# Minibinder substitutions against a putative bacterial monooxygenase

The target is a putative monooxygenase from bacteria.

Target sequence: MKTILQIDFPFSGPFGEEMAQAMARLAQSIAEEPGLLWKIWTENADTNEAGGIYLFEDETRARRYLEKHSARLESAGVTGIRSKVFAVNGPLTALDHGPV

Starting binder: QKFKFFLDFSEFKSKEEFLEFMEALYEYADLLREEGGDEEDAEEIEDYALFYMIEYFKYLKKQ

In silico complex, binder last:
Amino acid sequence: MKTILQIDFPFSGPFGEEMAQAMARLAQSIAEEPGLLWKIWTENADTNEAGGIYLFEDETRARRYLEKHSARLESAGVTGIRSKVFAVNGPLTALDHGPV
Amino acid sequence: QKFKFFLDFSEFKSKEEFLEFMEALYEYADLLREEGGDEEDAEEIEDYALFYMIEYFKYLKKQ
């Protein structure tokens, strides 16, 4: 079952174009993640938060990535990481034209 | 904190120079993968690069 992973964490920057400059190689690497269908990079400069919303082929792939990526972020000094894993409701998502 | 001791951000003349240095690190990780799939070492270098990226932009805000 296709699975959504939501991650967010406190983050003091960079944001916007600087975020894109800083993270382009990481984004390219993430594009190659096994079982990942897409990622939306999220940020909020007003609340000092960053994160991502990911669609995975299944829960196993999502949770494997979550463990790996959380460890990577923690090694980079990120703290306060929050995450949630959800199954996609296919019929309702289709009615709303969700990209699943 | 150990990554901060290996890289003096004040030695870069500009953000562009820093980003060029970071690109060289990523290229080195790419090379390690090409030389027989040294994936663990390549990933370690990419993790360092992520740490440096975050810390450099923090450093810039304090200037």

All structures and binding changes here are computed predictions, not measurements.

## 1. Glu39 to Pro, Met53 to Ile

With Glu39 to Pro and Met53 to Ile in place, the binder is predicted to engage the target better than the starting sequence does. On binder helix 2, Met53 rests on target Ala22, whereas Ile reaches both Ala22 and Met23. Position 39 makes no lasting contact either way. The branched side chain probably suits this hydrophobic patch, though the proline may also contribute. This mutant becomes the parent sequence for further substitutions.

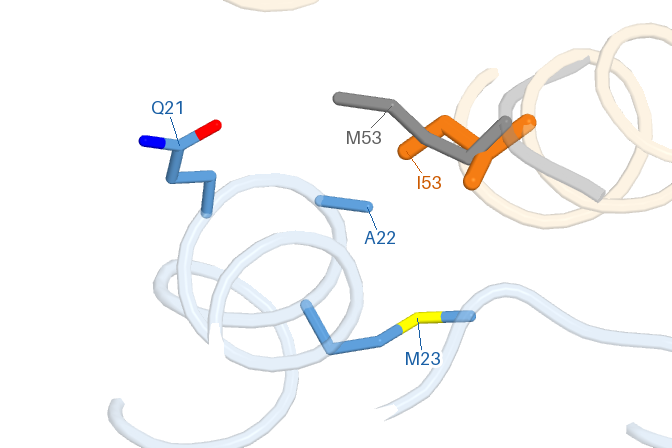
Met53 to Ile beside target Gln21, Ala22 and Met23, with the old side chain gray, the new one orange and target residues blue. Each close-up shows one of several predicted models, with close polar atoms joined by dashes; the text goes by what most predictions agree on, which may be fewer bonds.

## 2. Gln1 to Val, Phe57 to Leu

I'd call Gln1 to Val with Phe57 to Leu a heavy loser for predicted binding. Position 1 lies in a loop and stays off the target. On helix 2, Leu57 keeps the ring's contacts with target Pro14 and Ala22 and adds Phe11, but binder Lys15 stops leaning on target Glu18. I suspect a flat ring fits better against the proline. The parent sequence stays.

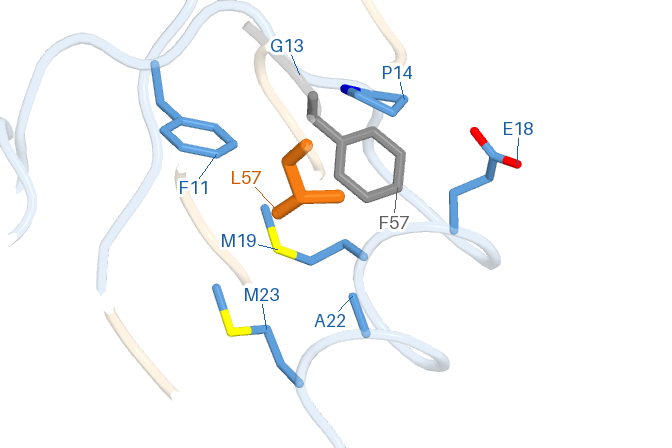
Phe57 to Leu among target Phe11, Pro14, Glu18 and Ala22.

## 3. Tyr26 to Thr, Phe57 to Trp

Predicted affinity is compromised by Tyr26 to Thr with Phe57 to Trp. Thr26, on helix 1, still meets target Arg25. Trp57 keeps target Pro14 but trades Ala22 for Gly13 and Glu18. Binder Ile53 shifts from target Met23 to Pro14, and binder Glu23 exchanges its salt bridge to target Arg25 for a hydrogen bond to Gln21. Either substitution could be changing how the helices sit.

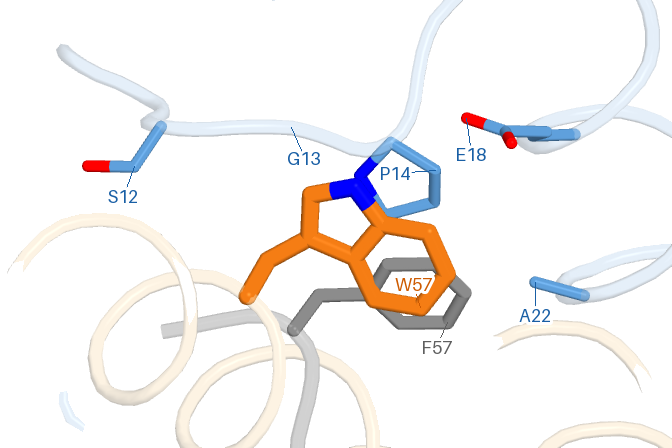
Phe57 to Trp near target Gly13, Pro14, Glu18 and Ala22.

## 4. Gln1 to Asp, Tyr26 to Phe

The outcome of Gln1 to Asp with Tyr26 to Phe is a loss of predicted binding. Phe26 holds on to target Arg25 and adds Leu26, binder Glu27 gains a salt bridge to that arginine, and Asp1 finds no stable partner. These contacts don't explain the loss; the missing hydroxyl and the new terminal charge are both candidates.

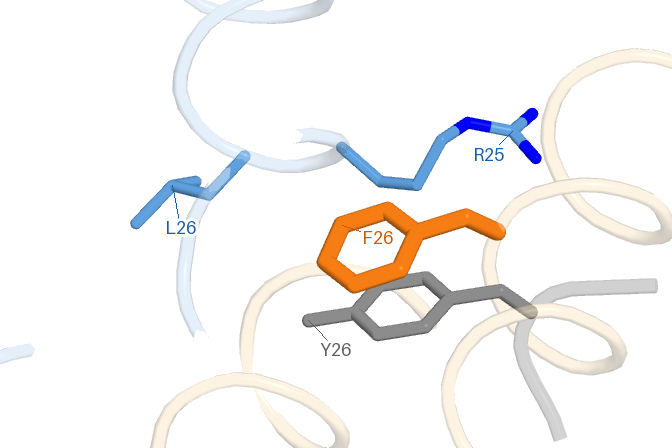
Tyr26 to Phe beside target Arg25 and Leu26.

## 5. Tyr26 to Asp, Lys61 to Ser

Tyr26 to Asp with Lys61 to Ser is unfavorable for modelled binding. Asp26 stays against target Arg25 and adds a backbone hydrogen bond, but binder Glu23 loses its salt bridge there, and binder Arg33 brings a like charge close. On helix 2, Lys61 lies along target Ser12 and hydrogen bonds to its backbone, while the short serine hardly reaches it. Binder Ile53 also leaves target Met23, so several losses may add up.

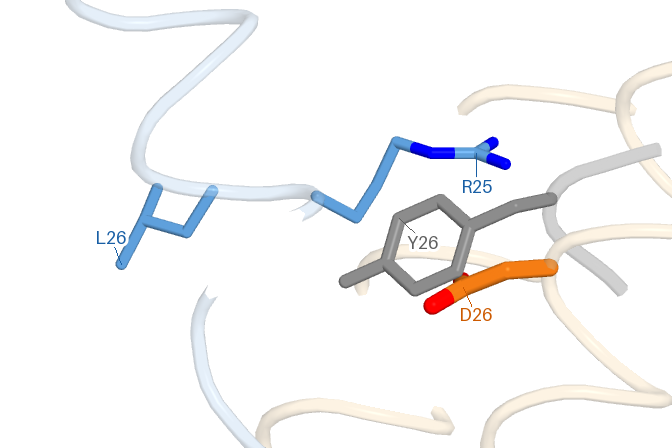
Tyr26 to Asp beside target Arg25 and Leu26.

## 6. Lys2 to Arg, Glu55 to Gln

With Lys2 to Arg and Glu55 to Gln, the binder is expected to engage the target better than the parent sequence does. Glu55, on helix 2, only grazes target Ala76, whereas Gln hydrogen bonds to its backbone. An amide can donate to a backbone carbonyl and a carboxylate cannot, which is a plausible explanation. Position 2 has no persistent contact, but its effect isn't separated out. Both substitutions enter the parent sequence.

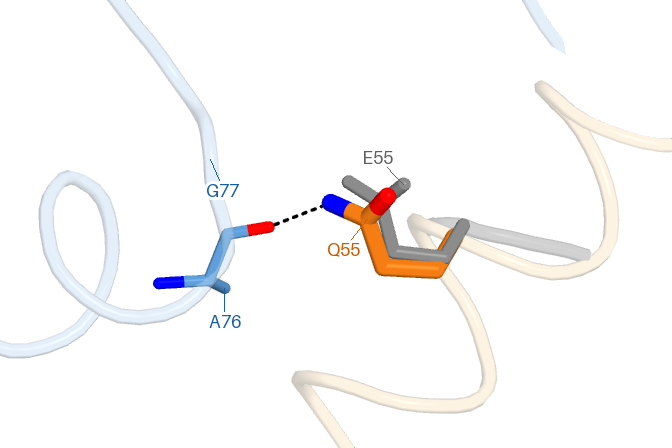
Glu55 to Gln next to target Ala76 and Gly77.

## 7. Glu23 to Asn, Ile54 to Val

I'd call Glu23 to Asn with Ile54 to Val a loser for predicted binding. The shorter, neutral Asn23 gives up the salt bridge from helix 1 to target Arg25. On helix 2, Val54 keeps target Ala76 and adds Val78. The lost charge pair looks the likelier cause, although the smaller valine may cost something too.

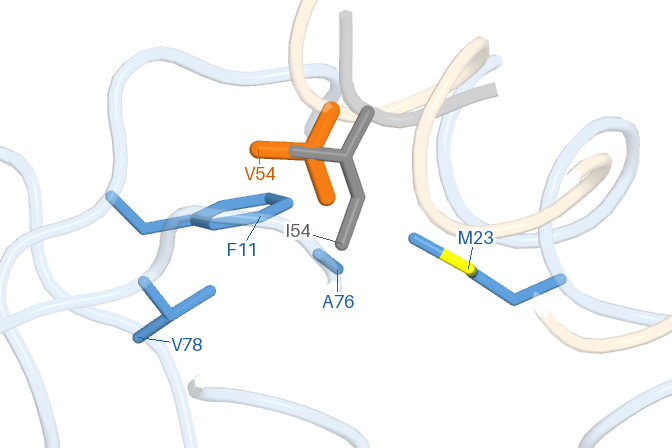
Ile54 to Val among target Phe11, Met23, Ala76 and Val78.

## 8. Phe57 to Leu, Lys61 to Leu

Computed affinity is badly compromised by Phe57 to Leu with Lys61 to Leu. Leu57 trades target Glu18 for Phe11, and binder Lys15 again loses its packing against that glutamate. Leu61 spreads from target Ser12 onto Gly13 and Pro14, without rescuing the mutant. Two large losses now share Leu57, which suggests the ring matters.

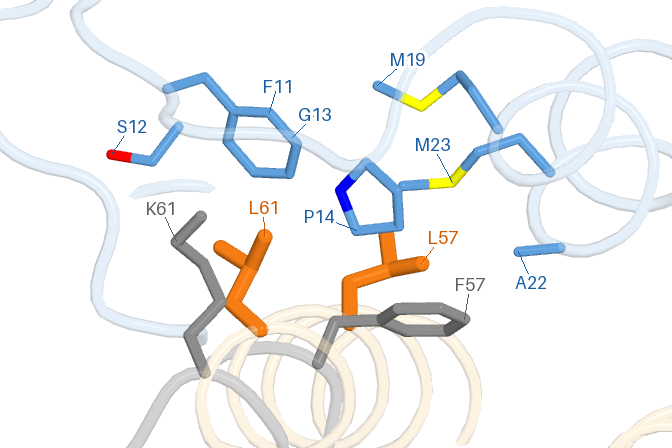
Phe57 to Leu and Lys61 to Leu near target Phe11, Ser12, Gly13 and Pro14.

## 9. Glu23 to Tyr, Phe57 to Ile

The outcome of Glu23 to Tyr with Phe57 to Ile is a predicted loss of binding. Tyr23 lies against target Arg25 and hydrogen bonds to the Gln21 backbone, while binder Glu27 takes over the salt bridge. Ile57 retains only target Pro14, losing Glu18 and Ala22, and binder Lys58 loses its hydrogen bond to the target's Gly77 backbone. Since helix 1 partly compensates, I lean toward blaming Ile57.

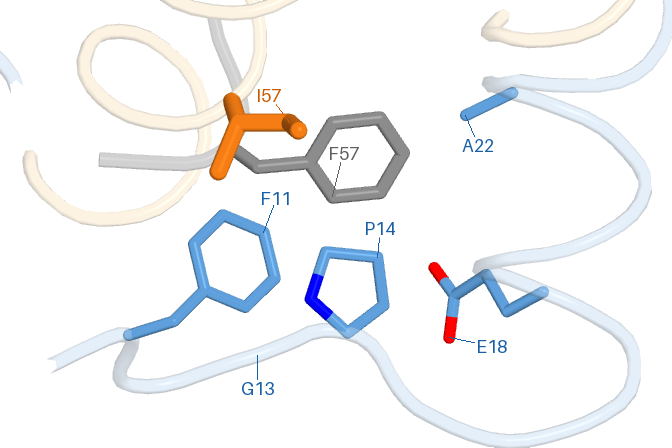
Phe57 to Ile near target Pro14, Glu18 and Ala22.

## 10. Leu19 to Tyr, Leu50 to Tyr

Leu19 to Tyr with Leu50 to Tyr is strongly unfavorable for predicted binding. On helix 1, Tyr19 keeps target Ala22 and adds Gln21. On helix 2, Tyr50 keeps target Met23, Leu26 and Arg72 and adds Leu73. Binder Phe57 shifts from target Glu18 toward Phe11 and Met23. The added contacts don't account for the result; perhaps the larger rings crowd the interface or bury an unpaired hydroxyl.

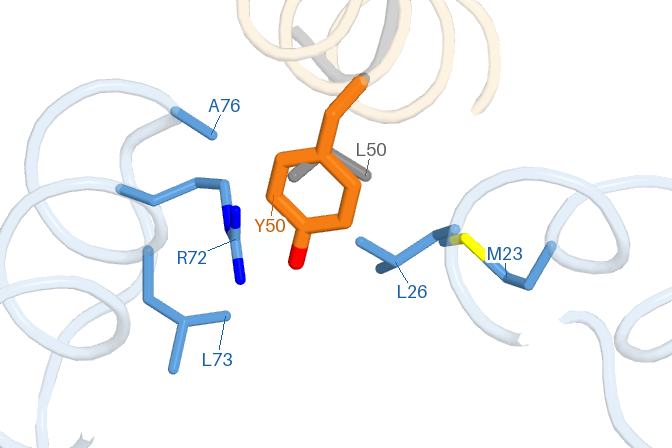
Leu50 to Tyr among target Met23, Leu26, Arg72 and Leu73.

## 11. Glu23 to Gln, Glu27 to Trp

With Glu23 to Gln and Glu27 to Trp in place, modelled engagement of the target is far worse than for the parent sequence. Gln23 cannot keep the salt bridge to target Arg25, and Trp27, like the glutamate before it, only brushes that residue. Removing two negative charges beside an arginine probably costs attraction, and the indole gains no contact in return.

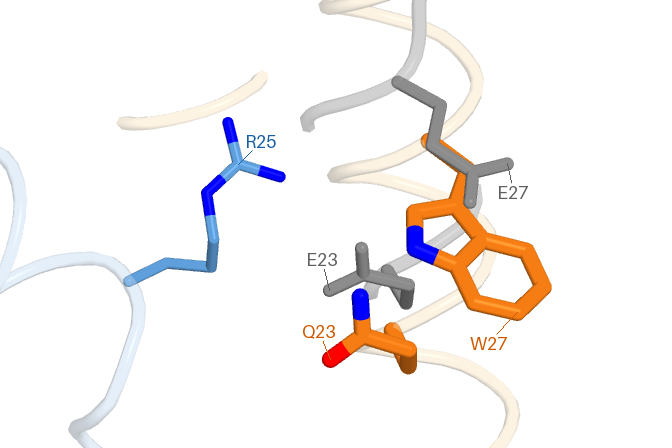
Glu23 to Gln and Glu27 to Trp around target Arg25.

## 12. Lys15 to Thr, Ile53 to Val

I'd call Lys15 to Thr with Ile53 to Val a loser for predicted binding by a wide margin. On helix 1, Thr15 gives up the lysine's packing and salt bridge with target Glu18. Val53, one carbon smaller than Ile, scarcely reaches target Ala22 and Met23. This mutant alone can't tell us which loss matters.

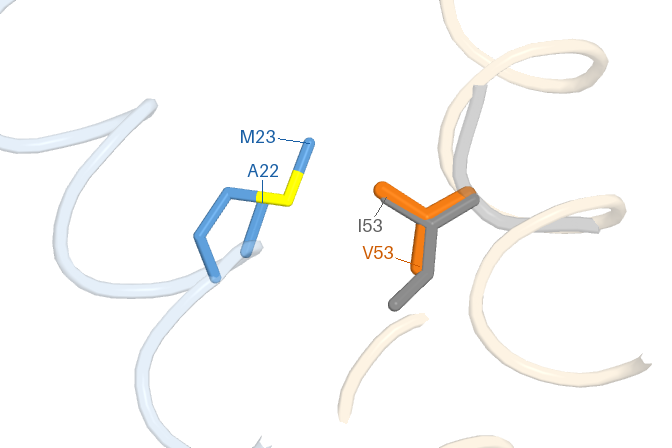
Ile53 to Val facing target Ala22 and Met23.

## 13. Lys15 to Thr, Tyr28 to Ile

Predicted affinity is essentially unaltered by Lys15 to Thr with Tyr28 to Ile. The salt bridge to target Glu18 goes again, binder Leu19 picks up target Gln21, and position 28 on helix 1 stays out of the interface. Unless Ile28 compensates indirectly, Lys15 is dispensable and Val53 explains most of the previous loss. The parent sequence is kept.

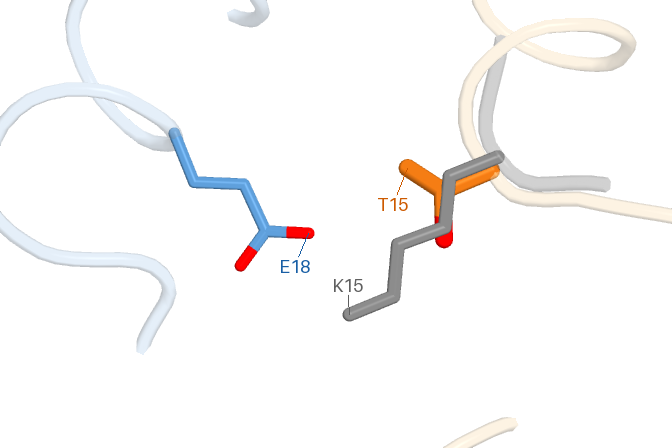
Lys15 to Thr opposite target Glu18.

## 14. Glu40 to Lys, Asp41 to Ser

The outcome of Glu40 to Lys with Asp41 to Ser is no real change in computed binding. Neither helix 2 position holds a target contact before or after, which is presumably why such a sizeable charge change is tolerated. Neither substitution is carried forward.

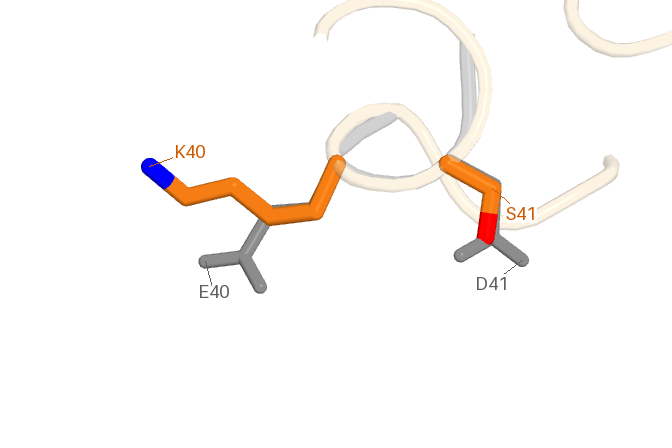
Glu40 to Lys and Asp41 to Ser, with no target residue near enough to draw.

## 15. Tyr26 to Gln, Glu27 to Asp

Tyr26 to Gln with Glu27 to Asp is very unfavorable for predicted binding. Gln26 still touches target Arg25, and Asp27 even forms a salt bridge to it. However, binder Leu50 trades target Leu26 for Ala76, binder Ile53 leaves target Met23, and binder Phe57 trades target Glu18 for Gly13. The Met23 contact also disappears in the Thr26 and Asp26 mutants, so a ring here may help seat helix 2.

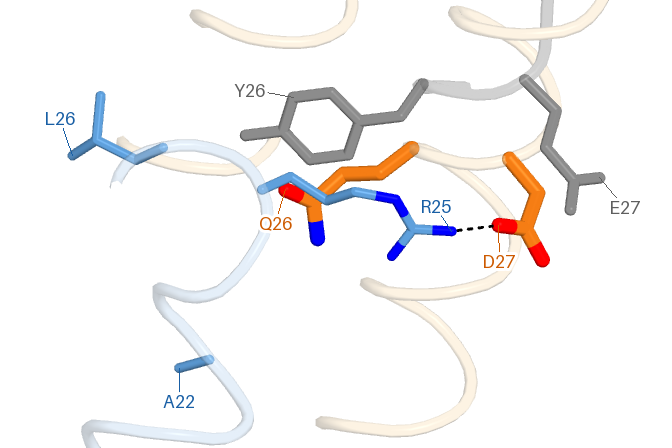
Tyr26 to Gln and Glu27 to Asp near target Ala22, Arg25 and Leu26.

## 16. Glu27 to Trp, Phe57 to Ile

With Glu27 to Trp and Phe57 to Ile, the binder is predicted to engage the target far worse than the parent sequence does. Trp27 merely skims target Arg25. Ile57 again loses target Glu18 and Ala22, and binder Lys58 lets go of target Gly77. A new salt bridge from binder Glu43 to target Lys68 evidently doesn't compensate. Both substitutions appear in earlier losses, so both remain suspect.

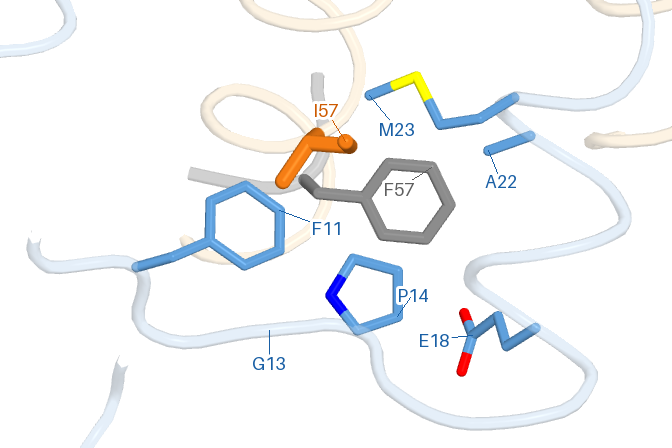
Phe57 to Ile among target Pro14, Glu18, Ala22 and Met23.

## 17. Tyr26 to Leu, Ile54 to Pro

I'd call Tyr26 to Leu with Ile54 to Pro a severe loser for predicted binding. In the parent sequence these positions meet target Arg25 and Ala76, respectively. The mutant cannot be placed reliably, so its contacts are unknown. Proline lacks the backbone NH a helix needs and may disrupt helix 2, although the tyrosine is lost as well.

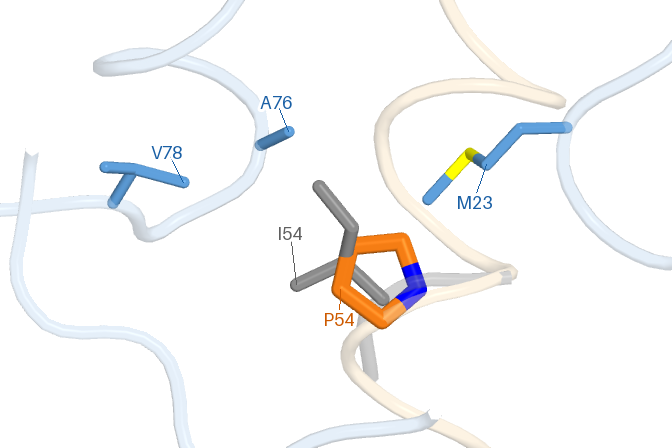
Ile54 to Pro, laid onto the earlier design's pose, near target Met23, Ala76 and Val78.

## What this target wants

The best design is mutant 6, carrying Lys2 to Arg, Glu39 to Pro, Met53 to Ile and Glu55 to Gln. It is predicted to bind far better than the starting sequence, with a confidently modelled interface.

Final binder: QRFKFFLDFSEFKSKEEFLEFMEALYEYADLLREEGGDPEDAEEIEDYALFYIIQYFKYLKKQ

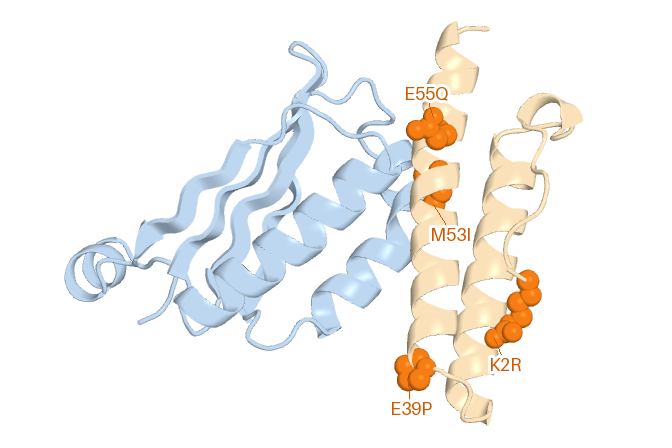
The final complex, with the target pale blue, the binder pale orange and side chains that differ from the start as orange spheres.

The predictions favor a closely fitted hydrophobic face on helix 2, though paired substitutions make each assignment an inference. Binder Leu50 meets target Met23, Leu26 and Arg72; binder Ile53 covers target Ala22 and Met23; binder Phe51 and Ile54 share target Ala76; and binder Phe57 spans target Pro14, Glu18 and Ala22. Alongside, the binder's hydrogen bond donors Gln55 and Lys58 reach the backbone of target Ala76 and Gly77, and binder Lys61 rests on target Ser12.

On helix 1, they favor Leu19 against target Ala22, and Tyr26 with the acidic Glu23 and Asp30 around target Arg25. Binder positions 15, 28, 40 and 41 appear tolerant. The predictions argue against shrinking Ile53, replacing Phe57 or Tyr26, neutralizing Glu23, putting Trp at 27 or Pro at 54, and enlarging both Leu19 and Leu50 to Tyr.